The surface that the binder covers is a patch of strands and loops on a carboxypeptidase regulatory-like domain-containing protein from Cytophagales. The sequence used here may be a single domain of that protein.

Target sequence: MNTNPSVITGSVCTADKQPVAEARVYFVAGPVALPDITTLTDSAGKFSLSAPVDGTYQIGCTVDGFEPATASVAITKGENAQLEISLKR

Starting minibinder, 91 residues: HLKELYFDGGWTAEVELDLEDNTYNIEIYQYKNKKYPYPVAIFEVPRNAKKIRSSLGIITIEEKDGKLEVEVELINSKGKTITLSGTIELN

Co-folded model of the target and the binder:
Amino acid sequence: MNTNPSVITGSVCTADKQPVAEARVYFVAGPVALPDITTLTDSAGKFSLSAPVDGTYQIGCTVDGFEPATASVAITKGENAQLEISLKR
Amino acid sequence: HLKELYFDGGWTAEVELDLEDNTYNIEIYQYKNKKYPYPVAIFEVPRNAKKIRSSLGIITIEEKDGKLEVEVELINSKGKTITLSGTIELN
Repeated sequence: MNTNPSVITGSVCTADKQPVAEARVYFVAGPVALPDITTLTDSAGKFSLSAPVDGTYQIGCTVDGFEPATASVAITKGENAQLEISLKR
Repeated sequence: HLKELYFDGGWTAEVELDLEDNTYNIEIYQYKNKKYPYPVAIFEVPRNAKKIRSSLGIITIEEKDGKLEVEVELINSKGKTITLSGTIELN
């Protein structure tokens, strides 16, 4: 099967909607085993992750000065998904 | 033609030169043969470039004396840098 993985895109912001750059975003859990590698948010707080199969993924986000956060996102029908993460100090 | 590099910790790199775009396509895997058959990171590095920084990490390449030297820096969920370094014979 040569189907490309689906993409989870999203953003990381503070509670007052300020984007958080260079936050580490990574898989916590999912429907298959997943690598322990992070992607970094850009200057607008945006990130993307590749989701290899349909299912529910738990996404973690860590950056100095904020409490770690997790969020859930589901991939269905091989479609891309979006996720917004709000961080607290 | 696809070439592979193997590193400690179950890391591998698959390197292919795309002649149409004159670009190295470099796919990084961890535990490909065991748990995760999909790439962890993908870098598209123009053949004349030396360093590409992306949200996934930094990749440095150098063509020298018929060889391609490759260095990849990635960051894990704990914030530790993982460095993968190797050399591929081009022909």

Much of the patch is one continuous piece of target chain: a mostly nonpolar loop, V32, A33, L34, P35, D36, I37 and T38, which runs into a strand at T39 and L40. The target's R24, Y26, F27 and S50, in strands, and T3, P5 and P52, in loops, complete the site.

All structures and outcomes here are computed rather than measured, with each substitution judged from a prediction of the complex. Each variant is made from, and compared with, the best design so far, called the working design. At first this is the starting sequence, which cannot be placed on the target with confidence.

## Variant 1: K35I

The substitution modeled here is K35I, in a binder loop, and it appears to leave binding about the same. A flexible, positively charged side chain becomes a branched, nonpolar one. Neither version has a reliable pose, so there are no contacts to compare, and K35 stays.

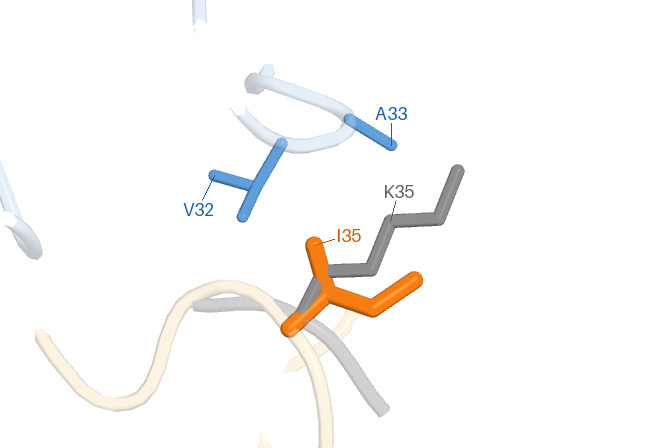
K35I near target V32 and A33, with the old binder laid onto the new pose; the old side chain is gray, the new one orange and the target's residues blue. Throughout, dashed lines are the polar contacts of just the one model drawn; the discussion ignores those that don't recur across predictions.

## Variant 2: L74Y

Introduce L74Y into strand 7 of the binder and you get no real shift in predicted binding. Tyrosine brings an aromatic ring and a hydroxyl, but the binder's placement remains uncertain and leucine is kept.

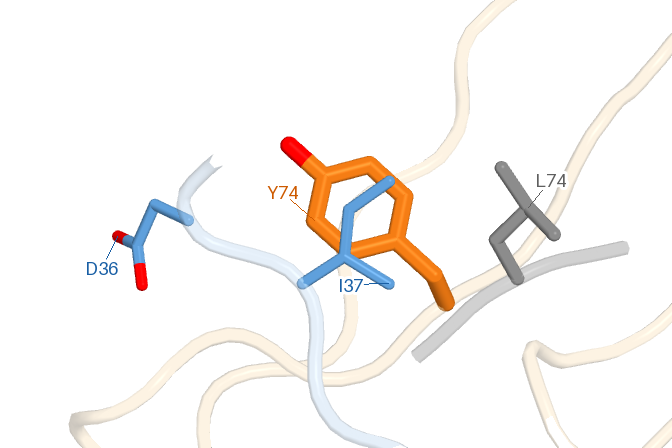
L74Y with target D36 and I37.

## Variant 3: Y36V

Carrying Y36V, the binder is predicted to bind much like the working design. This loop position loses its ring, but with no settled pose before or after, the tie says little about what either side chain touches. Y36 remains.

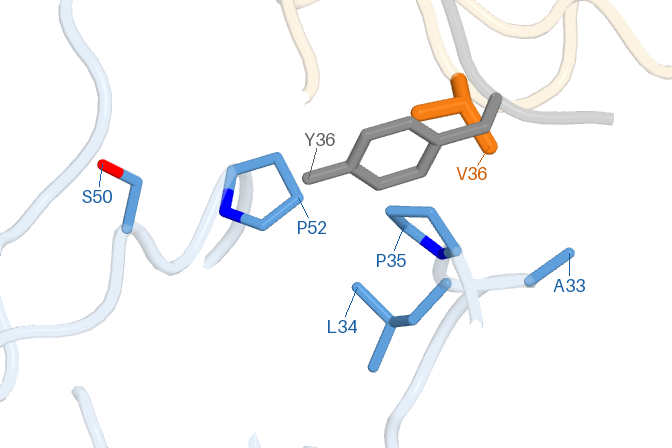
Y36V with target A33, L34, P35, S50 and P52.

## Variant 4: V40Y

This time the model has V40Y, in binder strand 4, and it appears to impair binding. The much larger side chain may be hard to accommodate, though there is no dependable structure to confirm that. The substitution is dropped.

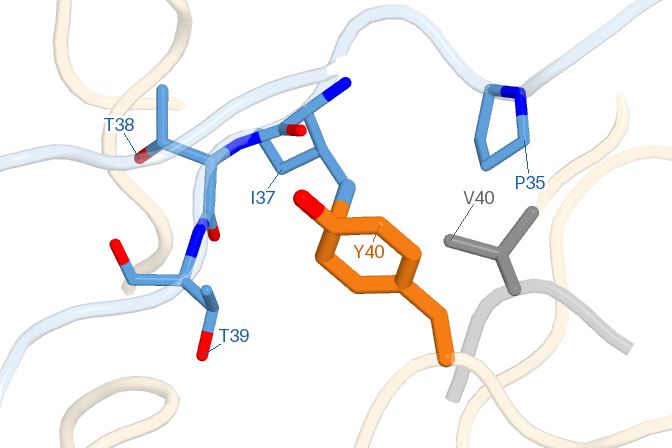
V40Y with target P35, I37, T38 and T39.

## Variant 5: V40S

Put V40S at the same position and predicted binding hardly moves. Serine is small and polar where valine is small and nonpolar. Neither gives a well-defined complex, and the working design is unchanged.

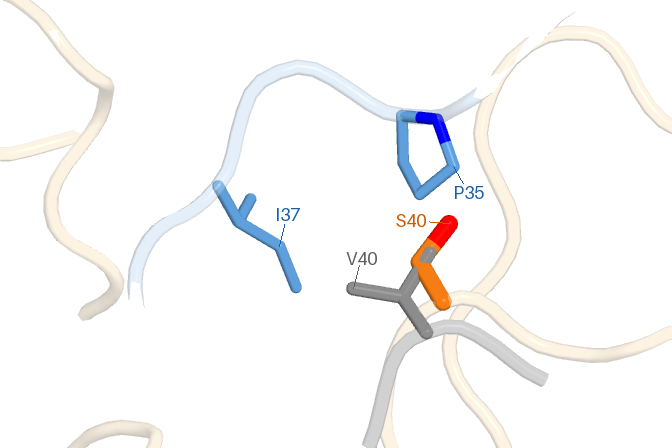
V40S beside target P35 and I37.

## Variant 6: N76F

With N76F in strand 7, the binder is expected to bind worse than the working design. A small polar amide gives way to a bulky hydrophobic ring. The pose is unresolved in both cases, so contacts cannot explain the decline, and N76 stays.

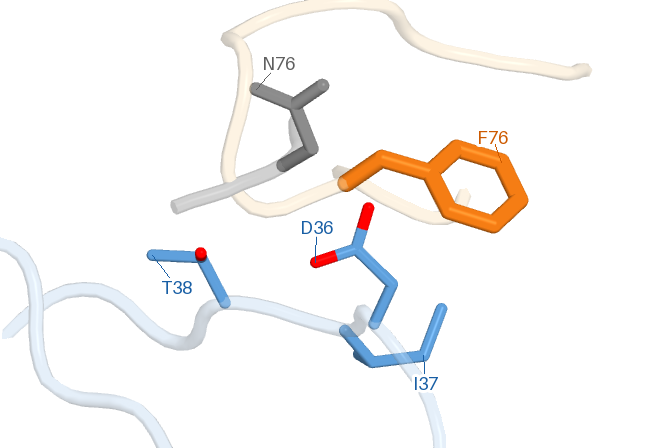
N76F with target D36, I37 and T38.

## Variant 7: N76T

Modeling N76T suggests that binding is essentially unaffected. Threonine stays close to asparagine in size and polarity, which may be why it is tolerated better than phenylalanine. The binder still has no clear placement, and the substitution is not kept.

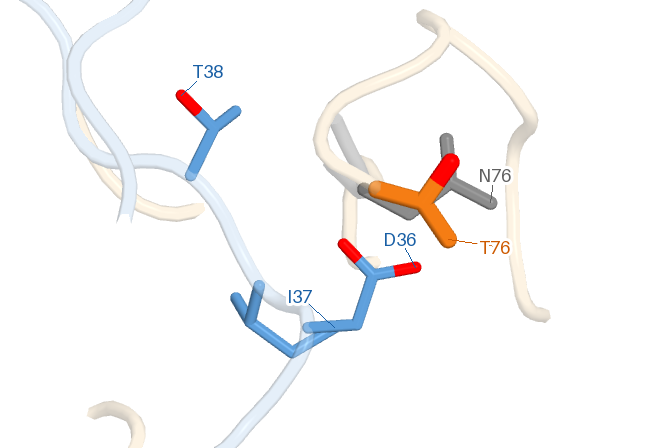
N76T with target D36, I37 and T38.

## Variant 8: S77V

Make the substitution S77V in a binder loop and the prediction is about the same as before. Valine removes a hydroxyl that could form hydrogen bonds, but neither pose is trustworthy enough to identify a partner. Serine is retained.

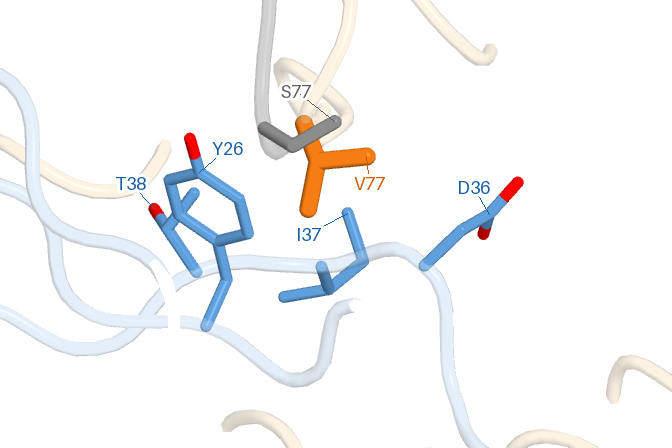
S77V with target Y26, D36, I37 and T38.

## Variant 9: V40K

Carrying V40K, the binder is predicted to bind worse than the working design, so valine stays. Tyrosine and lysine both hurt here while serine does not, which hints at a preference for small side chains. Without a reliable pose, that reading is tentative.

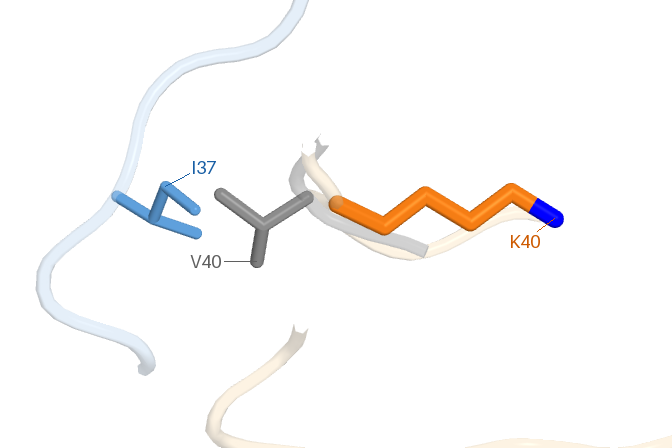
V40K near target I37, with the old binder laid onto the new pose.

## Variant 10: I75V

Here the modeled substitution is I75V, in binder strand 7, and it appears to enhance binding. For the first time the complex is confidently defined. Binder V75 rests against target R24, and its backbone hydrogen-bonds with target T38, including a backbone-to-backbone link of the kind that pairs strands.

Valine keeps isoleucine's strand-favoring branched shape with one carbon fewer, which may let the strand sit more comfortably against the target. I75V joins the working design.

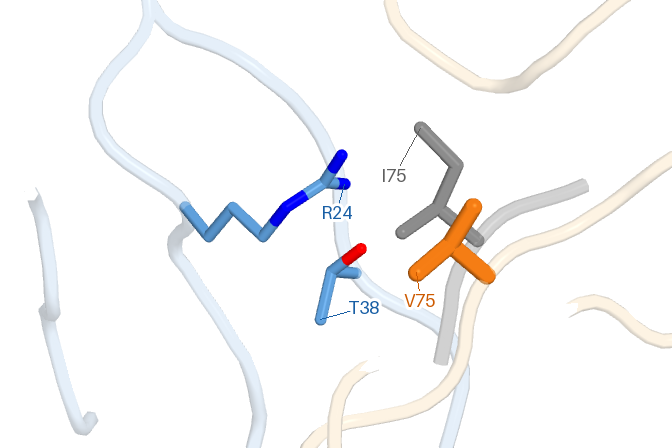
I75V with target R24 and T38.

## Variant 11: L74K

Introduce L74K and the result is a large decline in predicted binding. In the working design, binder L74 lies against target I37, a match of two hydrophobic side chains. With lysine, the pose becomes uncertain again. A likely reason is the cost of pulling a charged group out of water into a nonpolar contact. L74 is kept.

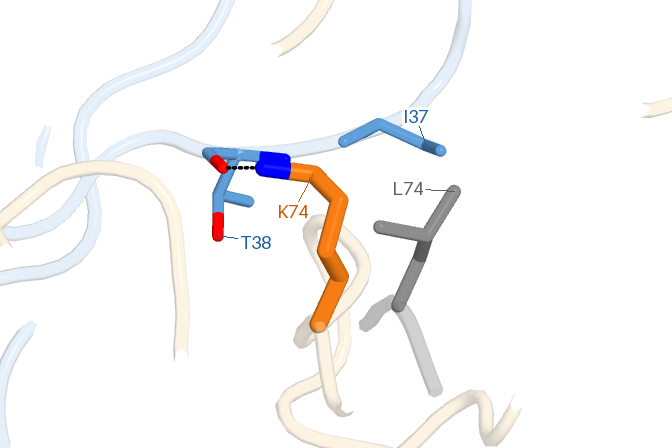
L74K with target I37 and T38.

## Variant 12: L56H

With L56H in a loop, the binder is predicted to bind far better than the working design. Both leucine and histidine contact target T39, so the differences in contacts lie elsewhere. Binder Q30 now meets target P35, binder N33 hydrogen-bonds to the backbone of target A33, and binder K35 lies against target V32. A hydrogen bond from the backbone of binder S55 to target T39 is lost.

Histidine's polar ring may suit a threonine neighbor better, letting the binder settle along more of the target loop, though the local contact alone does not explain the gain. The working design now carries L56H/I75V.

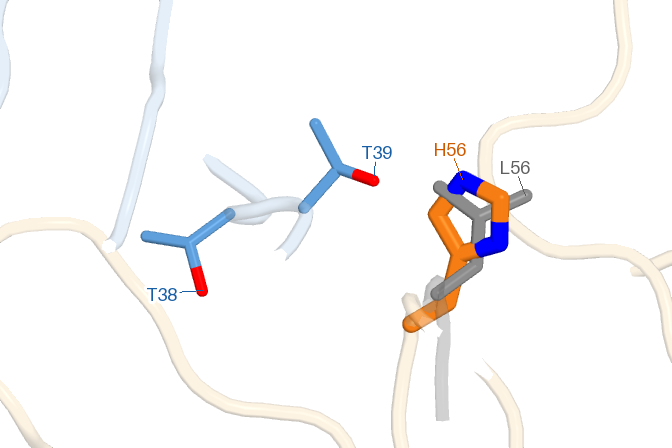
L56H with target T38 and T39.

## Variant 13: L74F

When L74F is modeled, binding appears to weaken. Phenylalanine still touches target I37, but binder W11 loses its own contact with that residue, and binder Y36 parts from target F27. The larger ring probably disturbs the packing nearby, so shape seems to matter as well as hydrophobicity. Leucine stays.

The earlier tie for L74Y is compatible with this, since that binder had no defined interface to disturb.

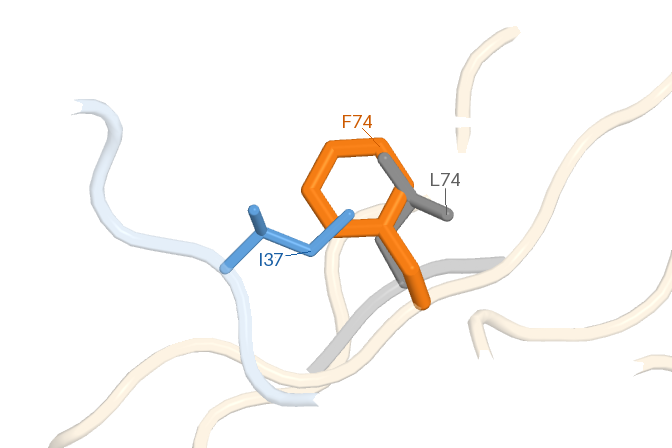
L74F beside target I37.

## Variant 14: Y36F

Introduce Y36F and you get little shift in predicted binding. Binder Y36 nestles among target F27, L34, P35, S50 and P52, and hydrogen-bonds to the backbone of S50. Phenylalanine gives up that bond and the F27 contact but keeps the rest. The hydroxyl therefore looks dispensable, although removing it brings no gain and Y36 remains.

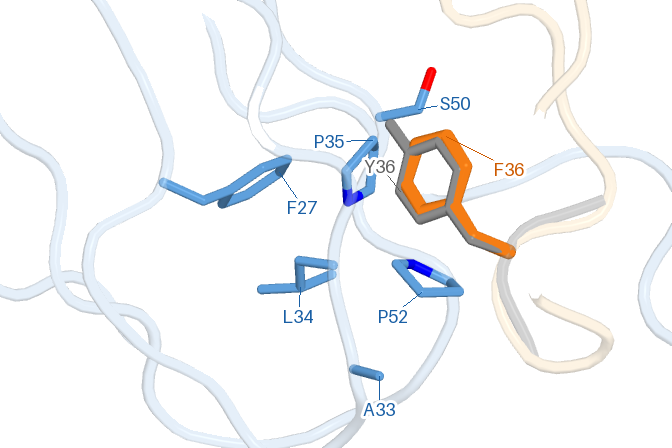
Y36F with target F27, A33, L34, P35, S50 and P52.

## Variant 15: Y36T

Carrying Y36T, the binder is expected to bind far worse than the working design. Threonine holds none of tyrosine's contacts steadily, and binder Q30 also comes away from target P35. A short side chain apparently cannot span the leucine and proline surface that a ring covers, so tyrosine stays.

The similarly small valine of Y36V probably cost nothing because the binder had no settled pose at that stage.

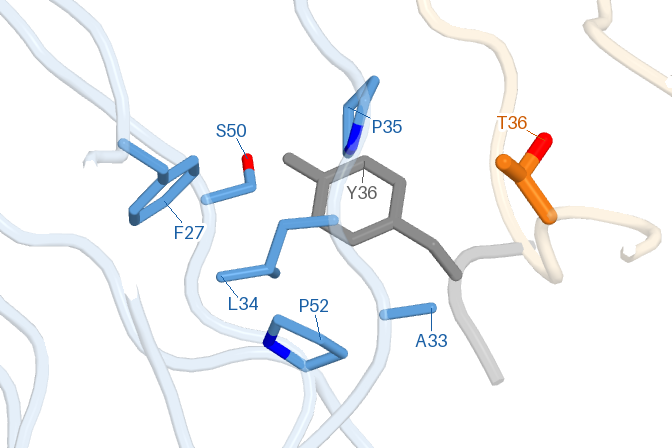
Y36T with target F27, A33, L34, P35, S50 and P52.

## Variant 16: I82A

The model in this case has I82A, in binder strand 8, and it appears to impair binding. Binder I82 only grazes target I37, and alanine makes no consistent contact. So light a touch hardly explains the decline; isoleucine may also help support the binder's own sheet. It is retained.

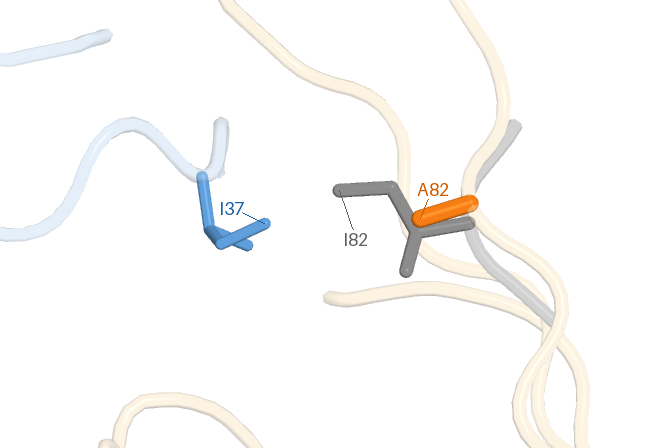
I82A near target I37.

## Variant 17: W11V

Put W11V into binder strand 2 and predicted binding falls sharply. Tryptophan reaches target I37, whereas valine has no stable contact with the target. Hydrogen bonds also disappear between binder N33 and target A33, binder S55 and target T39, and the backbone of binder S77 and target D36.

Binder Q30 gains hydrogen bonds to target D36, and binder Y31 meets target L34, but these do not compensate. The large indole ring may hold the wider interface in position, and W11 is kept.

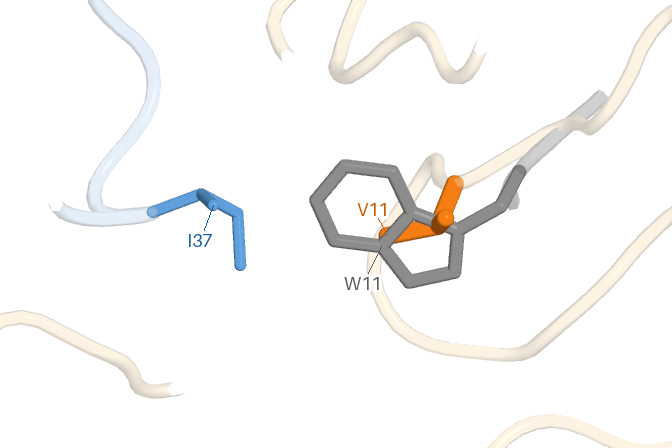
W11V near target I37.

## Variant 18: V75I

With V75I, which restores the starting residue, the binder is predicted to bind worse than the working design. The backbone hydrogen bonds with target T38 survive, but the contact with target R24 goes. This suggests that valine's advantage lies in the fit of its side chain, and V75 stays.

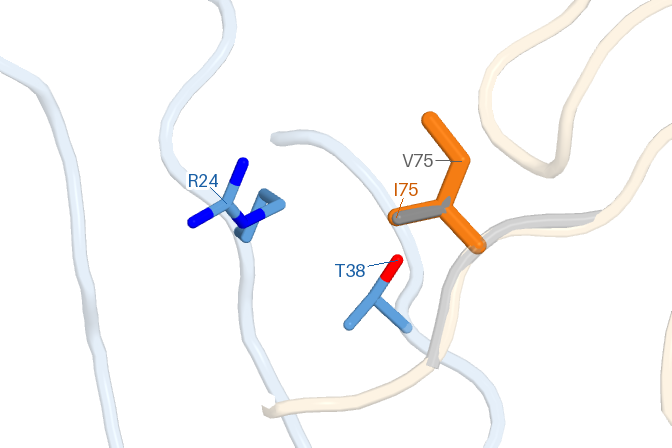
V75I with target R24 and T38.

## Variant 19: Y36N

The substitution modeled here is Y36N, and it appears to impair binding severely. Of tyrosine's partners, asparagine keeps only target P52. Binder Q30, N33 and K35 also lose their respective contacts with target P35, A33 and V32. As with threonine, a small polar group seems unable to replace the ring or steady the surrounding binder loop. The substitution is dropped.

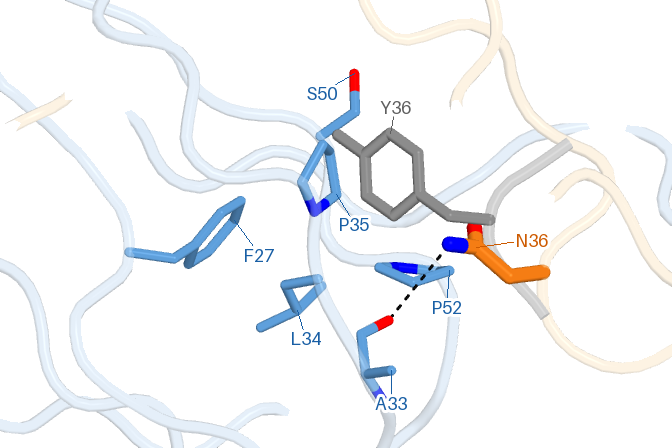
Y36N with target F27, A33, L34, P35, S50 and P52.

## What this target wants from a binder

The best design overall carries L56H/I75V. It has a confidently modeled interface and is predicted to bind far better than the starting sequence.

Final sequence: HLKELYFDGGWTAEVELDLEDNTYNIEIYQYKNKKYPYPVAIFEVPRNAKKIRSSHGIITIEEKDGKLEVEVELVNSKGKTITLSGTIELN

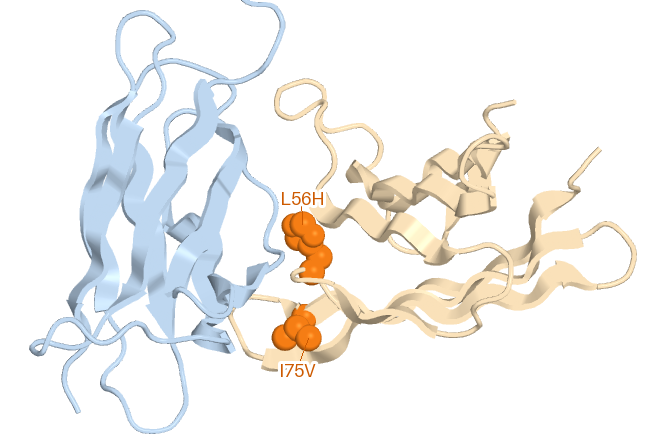
The whole final complex, with the target pale blue, the binder pale orange and the side chains changed by L56H/I75V as orange spheres.

The predictions favor well-fitted hydrophobic contact in two places. One is target I37, met by binder W11, V40 and L74, with I82 at the edge. Here they prefer tryptophan to valine at 11, leucine to phenylalanine or lysine at 74, and isoleucine to alanine at 82. The other is the target surface formed by L34, P35, S50 and P52, which calls for an aromatic ring at binder position 36, either tyrosine or phenylalanine.

Alongside these, the models favor valine at binder position 75, touching target R24 while its backbone pairs with target T38, and histidine at binder position 56, beside target T39. Hydrogen bonds from binder N33 to target A33, binder S55 to target T39 and L40, and binder S77 to target D36 round out the modeled interface, although no variant tests them individually in the settled pose.

The substitutions that the predictions disfavor most are a lysine at binder position 74, next to target I37, and small side chains in place of the rings at binder positions 11 and 36. Large side chains at binder positions 40 and 76 also look unfavorable, on weaker evidence, because they were tried only while the pose was uncertain.